# Shaping a nanobody against a clostridial poly(A) polymerase

A leucine stands out from a helix of this poly(A) polymerase from Clostridia, offering a hydrophobic side chain right beside backbone groups that can form hydrogen bonds. A nanobody is modeled against this helix and the neighboring strands. Every binding outcome here is a prediction drawn from computed structures of the two proteins together, and nothing is measured.

Target sequence, possibly one domain of the enzyme: MKLKKDANLPDFLRTVAQCKDDVYFKTTQGDVLNLKSELSKYIFLAAAASPMDSFLPLGYIECTGKEDEELLNEYICQM

Starting nanobody: QVQLVESGGGLAKPGGSLRLSCVATGTGFTILVSGWYRQAPGKDRELVAEINSEGITNYADSVKGRFTISRDDAKNAVYLQMSDLKSEDTAVYYCNIQISYYDPGRRRFQAYWGQGTRVTVSS

A model of the two together, with the target as the first chain:
């Protein structure tokens, strides 16, 4: 599941907090961030803001719950 | 690869205490966030406690005042001191560690889970 380029990241993270199952941000280079951790949200936001890391274009959301996928759908690009 | 070694679980009586330990093996990384999650039968996994590299903590309301999380960076360890245990604390407890390391060019991030340790609180 790929985040929209213009997604409101703080609002996305608030919605992740409502999910029942695990939610990860992963990159094709092997990065993994646990988005269900309140303290890891700062890591995600800082990394996403770094122009040198190209973090968001490389990444995707991994979500195991079907209901959670529906909650996050407004932040996700259509295929 | 980083591996997590969990210990300290087991059987306790109500009002008792247990101390969970989680040690991350390896070198060349920084632990950013360490935490404990738990999953009781038939329930979703929930965050119990977490601590970052600055010592900032976050606790689930159900454990505030009874559980204390701490970290020892020299040992790459995180601890959960559980006191005044209740039957509702019965669950499998999972350590989760968020790390970073530098690969040439940029900072990388990884997360690791322990295998789980069972805590049973019953009279």
């Amino acid at each position: 599941m790929k985040l929209k380029k213009d997604a409101n990241l703080p609002d996305f993270l608030r919605t992740v907090a409502q999910c029942k199952d695990d939610v990860y941000f992963k990159t094709t280079q092997g990065d993994v961030l646990n988005l269900k951790s309140e303290l890891s949200k700062y890591i995600f936001l800082a990394a996403a803001a770094s122009p040198m890391d190209s973090f968001l274009p490389l990444g995707y959301i991994e979500c195991t719950g079907k209901e959670d996928e529906e909650l996050l759908n407004e932040y996700i690009c259509q295929m | 690869q980083v591996q997590l070694v969990e210990s300290g679980g087991g059987l306790a009586k109500p009002g008792g205490s247990l101390r969970l330990s989680c040690v991350a093996t390896g070198t060349g990384f920084t632990i950013l966030v360490s935490g404990w999650y738990r999953q009781a039968p038939g329930k979703d996994r929930e965050l119990v406690a977490e601590i970052n590299s600055e010592g900032i903590t976050n606790y689930a309301d159900s454990v505030k005042g009874r559980f204390t999380i701490s970290r020892d960076d020299a040992k790459n360890a995180v601890y959960l001191q559980m006191s005044d245990l209740k039957s509702e604390d019965t669950a499998v407890y999972y350590c989760n560690i968020q790390i970073s390391y530098y690969d040439p060019g940029r900072r990388r991030f990884q997360a690791y889970w322990g295998q789980g340790t069972r805590v049973t609180v019953s009279s």

Numbering runs sequentially along each chain, with no antibody scheme applied. The leucine is target L39, met by binder V33 in CDR1 and E50 in CDR2. CDR3 lies along target residues 29 to 34 and reaches the helix at I43 and A47. Each design makes replacements in the parent, the best nanobody so far.

## 1. V33S, E50V, I56Y and Q110P

Together, V33S, E50V, I56Y and Q110P are predicted to be very harmful. In the parent, V33 and E50 pack against target L39, which binder I56 only grazes. E50 also hydrogen-bonds to target S37 and the backbone of E38 and L39, while binder Q110 bonds to the backbone of target G30. Valine cannot supply glutamate's hydrogen bonds, but the variant has no reliable modeled placement, and no single replacement can be blamed.

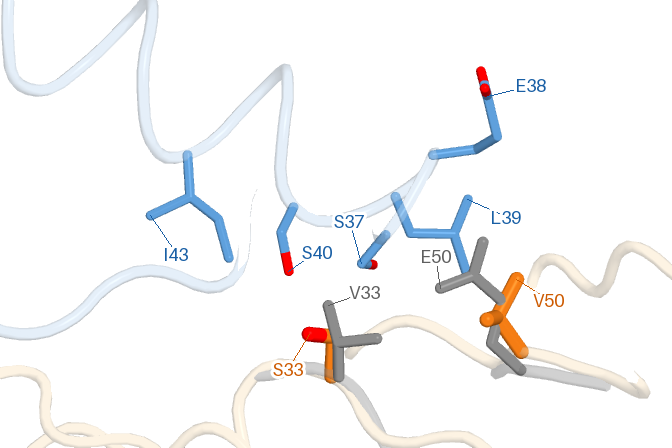
E50V and V33S laid onto the parent's pose, with old side chains gray, new ones orange, and target residues including S37, E38 and L39 blue. The close-ups each come from a single predicted structure, whose polar contacts are dashed; the text follows the consensus of the predictions, so the two can differ.

## 2. V33F, E50G, N96Q and A111F

The combination of V33F, E50G, N96Q and A111F is predicted to be severely harmful. Beside target L39, it enlarges one side chain and deletes another. In CDR3, it lengthens the amide that bonds to target N34 and adds a ring near target V32. Crowding and lost hydrogen bonds are both plausible, though the new complex is too uncertain to show either.

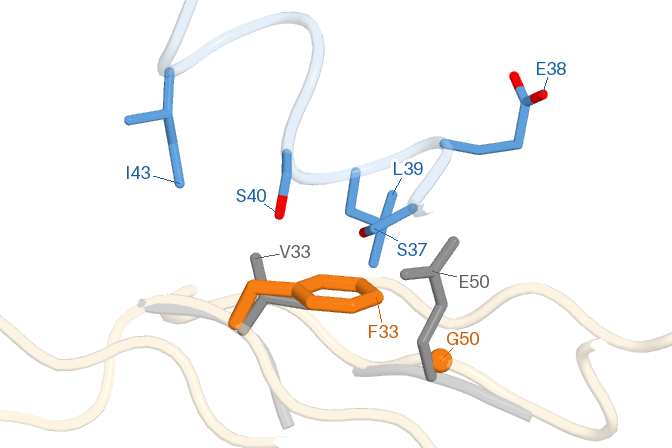
V33F and E50G overlaid on the parent's pose near target S37, L39 and I43.

## 3. V33N

On its own, V33N is predicted to be very harmful. The parent's valine rests against target L39, and with asparagine the nanobody finds no convincing fit. A likely reason is that the amide must shed water to lie against a leucine side chain, which offers no hydrogen bonds in return.

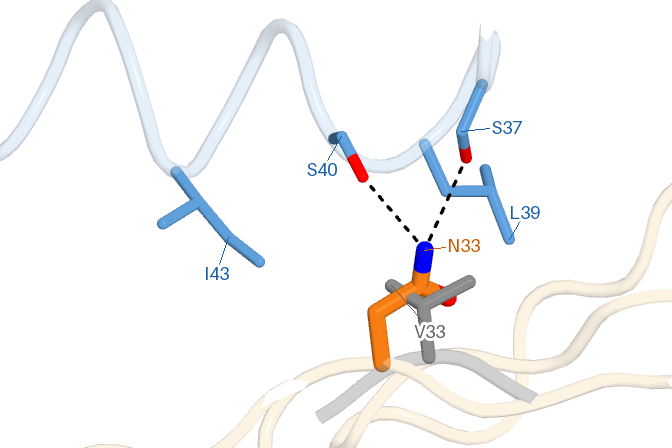
V33N beside target S37, L39, S40 and I43.

## 4. E50I and F109W

Pairing E50I with F109W is predicted to be highly harmful. Isoleucine removes the carboxylate that bonds around target S37. In CDR3, the parent's F109 nestles among target L33, I43 and A47, where tryptophan may be too large. The variant cannot be placed with confidence, and the two effects remain entangled.

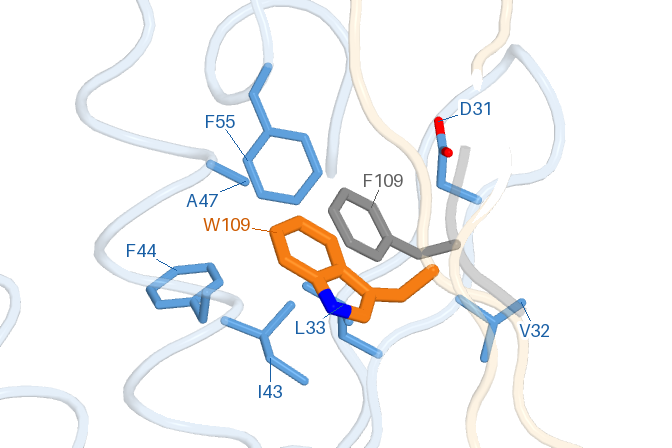
F109W set onto the parent's pose among target L33, I43, A47 and F55.

## 5. I51L and N52G

I51L with N52G is predicted to be harmful, though less so than the preceding designs. Both CDR2 positions only skim target L39, before and after. Elsewhere, binder framework residue Y37 loses its hydrogen bond to target N34. This suggests an indirect effect, perhaps through glycine's flexibility or leucine's different shape.

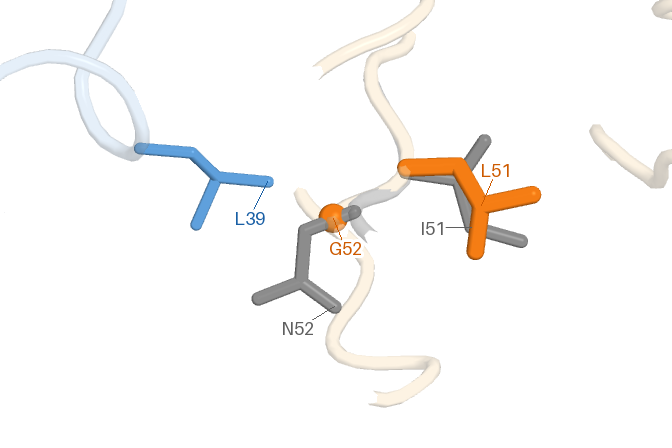
N52G and I51L near target L39.

## 6. V33G and N96V

The prediction for V33G with N96V is strongly harmful. Glycine removes the side chain that packs on target L39, and valine lacks the amide that bonds to target N34. No dependable arrangement emerges for the complex, and either loss could be responsible.

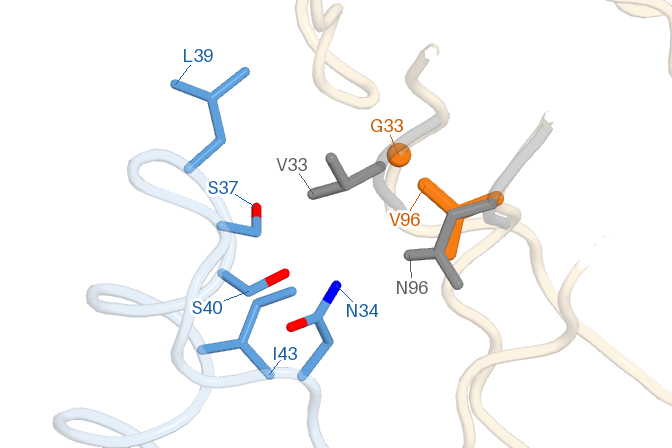
V33G and N96V superimposed on the parent's pose near target N34 and L39.

## 7. N96R, Q98F, R108N and A111F

Changing CDR3 through N96R, Q98F, R108N and A111F is predicted to be very harmful. The parent's Q98 hydrogen-bonds to the backbone of target V32 and N34 and packs on L33. Binder N96 and R108 bond to target N34 and Q29, respectively. The new contacts are uncertain, but phenylalanine cannot satisfy a strand's backbone as glutamine does, and the added bulk may not fit.

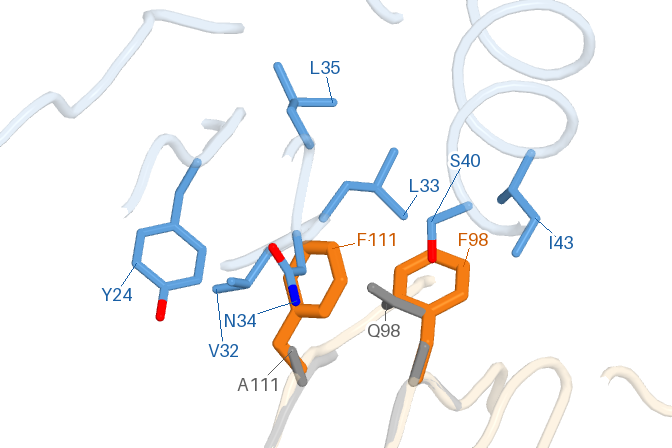
Q98F and A111F laid onto the parent's pose along target V32, L33 and N34.

## 8. E50F, Q98Y, R106H and A111I

E50F, Q98Y, R106H and A111I are jointly predicted to be severely harmful. Aromatic rings replace binder E50 and Q98, both of which grip target backbone. Histidine, shorter and mostly neutral, is a poor substitute for the arginine that forms a salt bridge with target D31 and a hydrogen bond with Q29. With no trustworthy model of the variant, these remain candidate explanations.

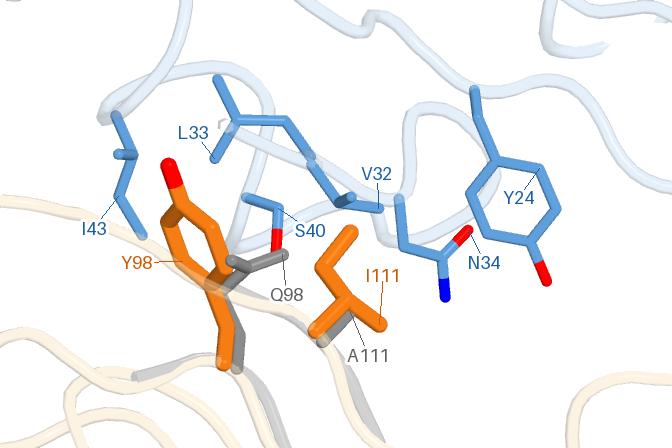
Q98Y and A111I overlaid on the parent's pose near target Y24, V32 and N34.

## 9. E50T and R107K

This design, E50T plus R107K, is predicted to be very harmful. Binder R107 only brushes target D31 and D53, and lysine keeps its charge. Suspicion therefore falls on threonine, which probably cannot reach glutamate's partners at target S37 to L39. The replacements are not tested separately, however, and the variant's position is unresolved.

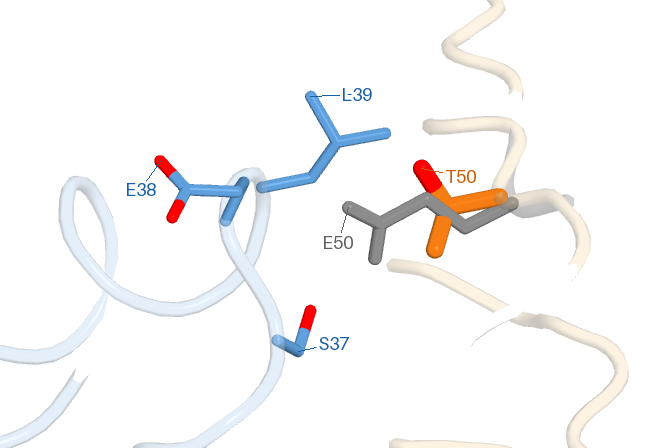
E50T set onto the parent's pose beside target S37, E38 and L39.

## 10. R108H

R108H is predicted to be harmless, leaving the outcome about unchanged. In CDR3, arginine bonds to and packs against target Q29, whereas histidine makes only glancing contact with target Q29 and D31. The lost interaction seems dispensable, perhaps because water replaces it easily. The parent is retained.

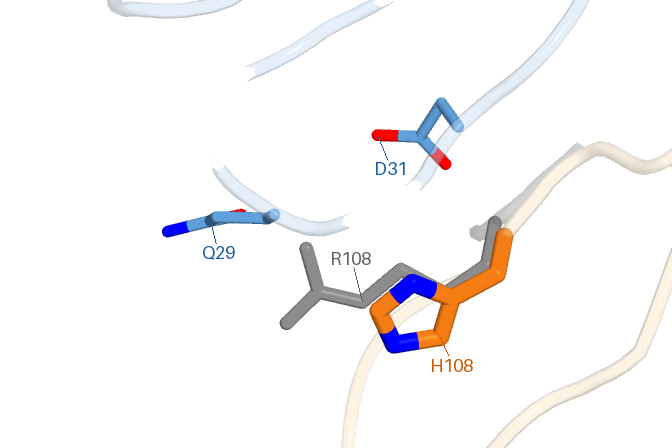
R108H next to target Q29 and D31.

## 11. I51V

The single replacement I51V is predicted to be helpful. Isoleucine and valine both have only marginal contact with target L39, so the contacts do not explain the gain. The smaller, still β-branched side chain may settle CDR2 more comfortably. V51 is carried forward in the new parent.

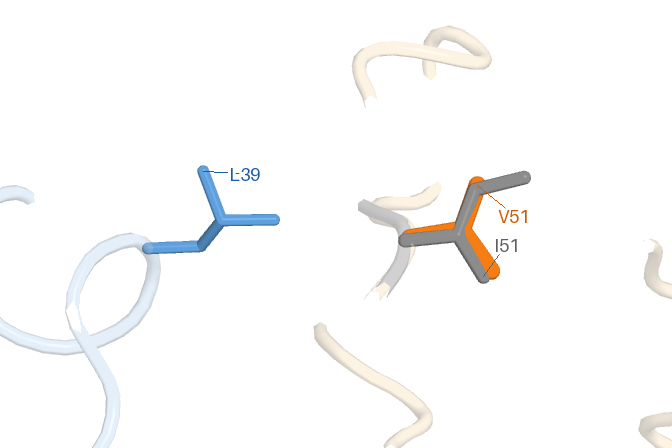
I51V near target L39.

## 12. S53K and A111N

Adding S53K and A111N is predicted to be helpful. In CDR3, N111 packs against target V32, which alanine scarcely reaches. CDR2 position 53 makes no lasting target contact with either side chain, and binder D44 loses its packing on target K20. Closer packing at position 111 may matter, as may added positive charge facing a rather acidic site. Both replacements join the parent.

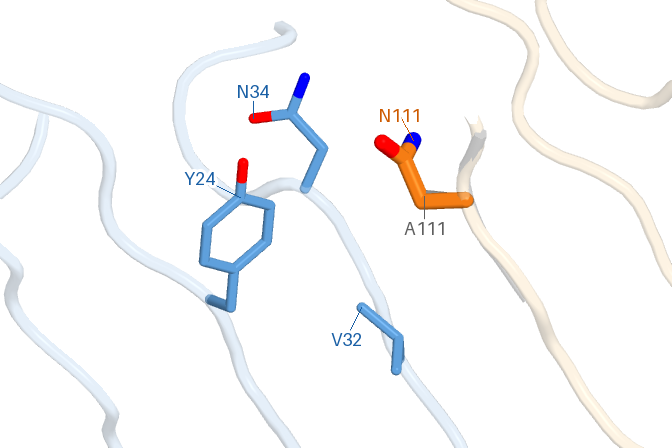
A111N beside target Y24, V32 and N34.

## 13. L32V and E50M

For L32V with E50M, the predicted effect is very harmful. Valine shortens the CDR1 side chain resting on target I43. Methionine roughly matches glutamate's length but cannot reproduce its hydrogen bonds to target S37 and the adjacent backbone. The variant lacks a credible docked position, consistent with a need for polarity as well as reach at binder position 50.

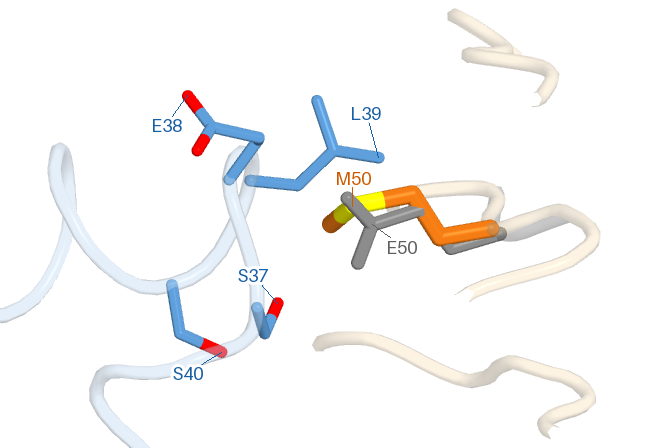
E50M superimposed on the parent's pose near target S37, E38, L39 and S40.

## 14. F29D, L32D, I99L and F109Y

As a group, F29D, L32D, I99L and F109Y are predicted to be helpful. Binder Y109 preserves the hydrogen bonds from its backbone to target D31 and V32. It still packs on target I43 and F55, while trading L33 for D31 and A47. Binder D32 lies against target I43 as leucine does, and binder positions 29 and 99 remain without steady target contacts.

Elsewhere, binder D44 regains its packing on target K20, while binder R108 and Q110 stop packing on target Q29 and V32, respectively. The tyrosine's repacking is a plausible contributor, but it is not isolated. All four replacements are carried forward.

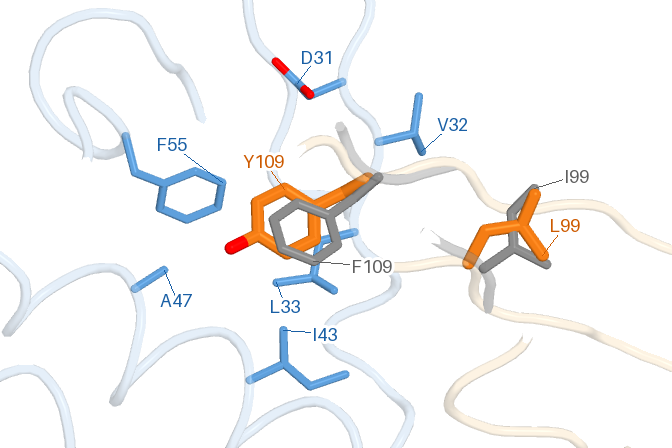
F109Y and I99L with target D31, L33, I43, A47 and F55.

## 15. G105F and R106G

G105F combined with R106G is predicted to be highly harmful. Removing the CDR3 arginine erases its salt bridge with target D31 and its hydrogen bond to Q29. Binder F105 finds no stable partner, whereas the original glycine just reaches target M52. The lost charge pairing is a likely cost, although moving a glycine could also reshape the loop.

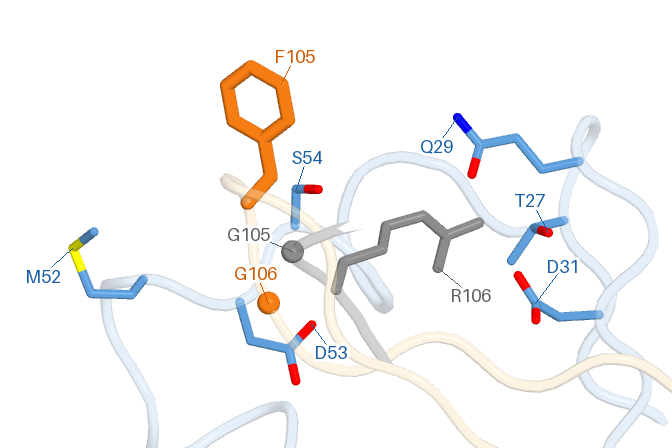
R106G and G105F near target Q29, D31 and M52.

## 16. E50T and N111Y

Taken together, E50T and N111Y are predicted to be very harmful. Threonine again displaces the glutamate that bonds at target S37 to L39, and tyrosine puts a large ring where asparagine packs on target V32. The new contacts cannot be read reliably. Design 9 shares E50T and fares similarly, which points toward that replacement without clearing the tyrosine.

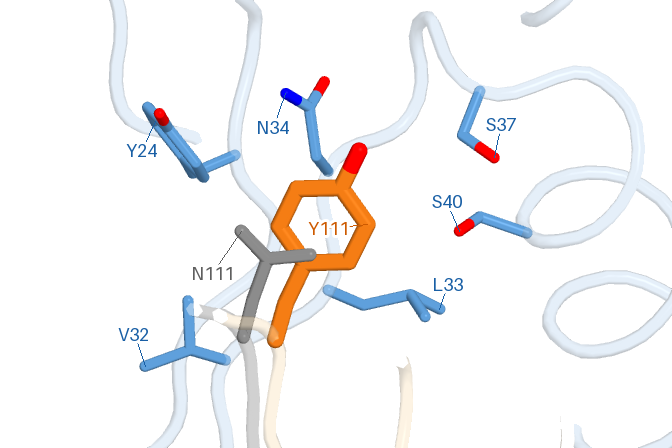
N111Y among target Y24, V32, L33 and N34.

## 17. D32S, I56L, N58S and R108L

The set D32S, I56L, N58S and R108L is predicted to be strongly harmful. Binder S32 largely withdraws from target I43, and S58 gives up asparagine's packing on target E38 and L39. Binder L56 gains packing on target L39, while L108 exchanges a hydrogen bond to target Q29 for packing on D31.

Other contacts appear too: binder Q98 bonds to target S40, R106 bonds to target T27, and Y109 packs on target L33. Yet binder N96 loses its bond to target N34, and Q98 releases the backbone of target V32 and N34. The new contacts apparently fail to compensate for this loosened hold on the strand.

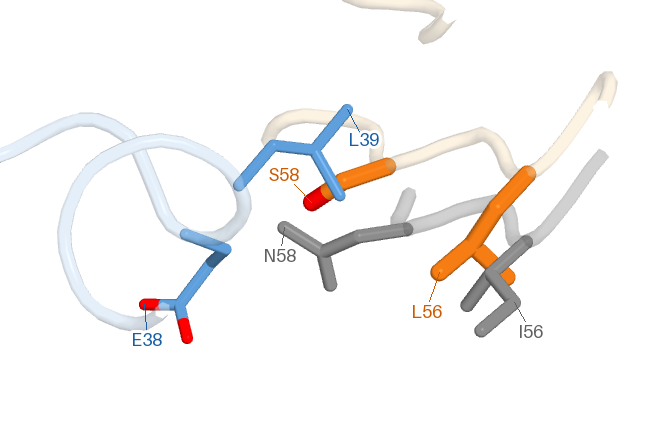
N58S and I56L beside target E38 and L39.

## The best design and what the target favors

Design 14 is the best overall and is predicted to be far better than the starting nanobody. It carries F29D, L32D, I51V, S53K, I99L, F109Y and A111N.

Final sequence: QVQLVESGGGLAKPGGSLRLSCVATGTGDTIDVSGWYRQAPGKDRELVAEVNKEGITNYADSVKGRFTISRDDAKNAVYLQMSDLKSEDTAVYYCNIQLSYYDPGRRRYQNYWGQGTRVTVSS

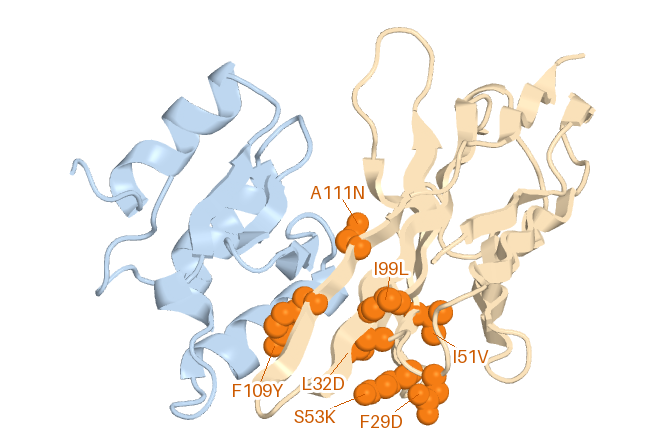
The whole final complex, with the target pale blue, the binder pale orange and side chains that differ from the start as orange spheres.

Around target L39, the predictions favor a compact hydrophobic side chain at binder position 33, such as valine, and a glutamate at position 50 that bonds to target S37 and the helix backbone. Every design replacing either fares much worse, although only V33 is tested alone.

Along the target strand, they favor the amides of binder N96 and Q98, which engage target N34 and the nearby backbone, and a long positive side chain, R106, opposite target D31. Binder position 109 links strand and helix and accommodates phenylalanine or tyrosine, while the modestly sized N111 packs on target V32. Framework residues Y37, R45 and W113 add polar contacts to target N34, D22 and Y24, respectively, but are never varied.

The predictions leave room for change at the margins, where binder position 108 tolerates histidine and position 51 benefits from valine. They argue against a polar residue at position 33, against stripping out E50 or R106, and against trading the strand's hydrogen bonds for bulk or extra hydrophobic contact.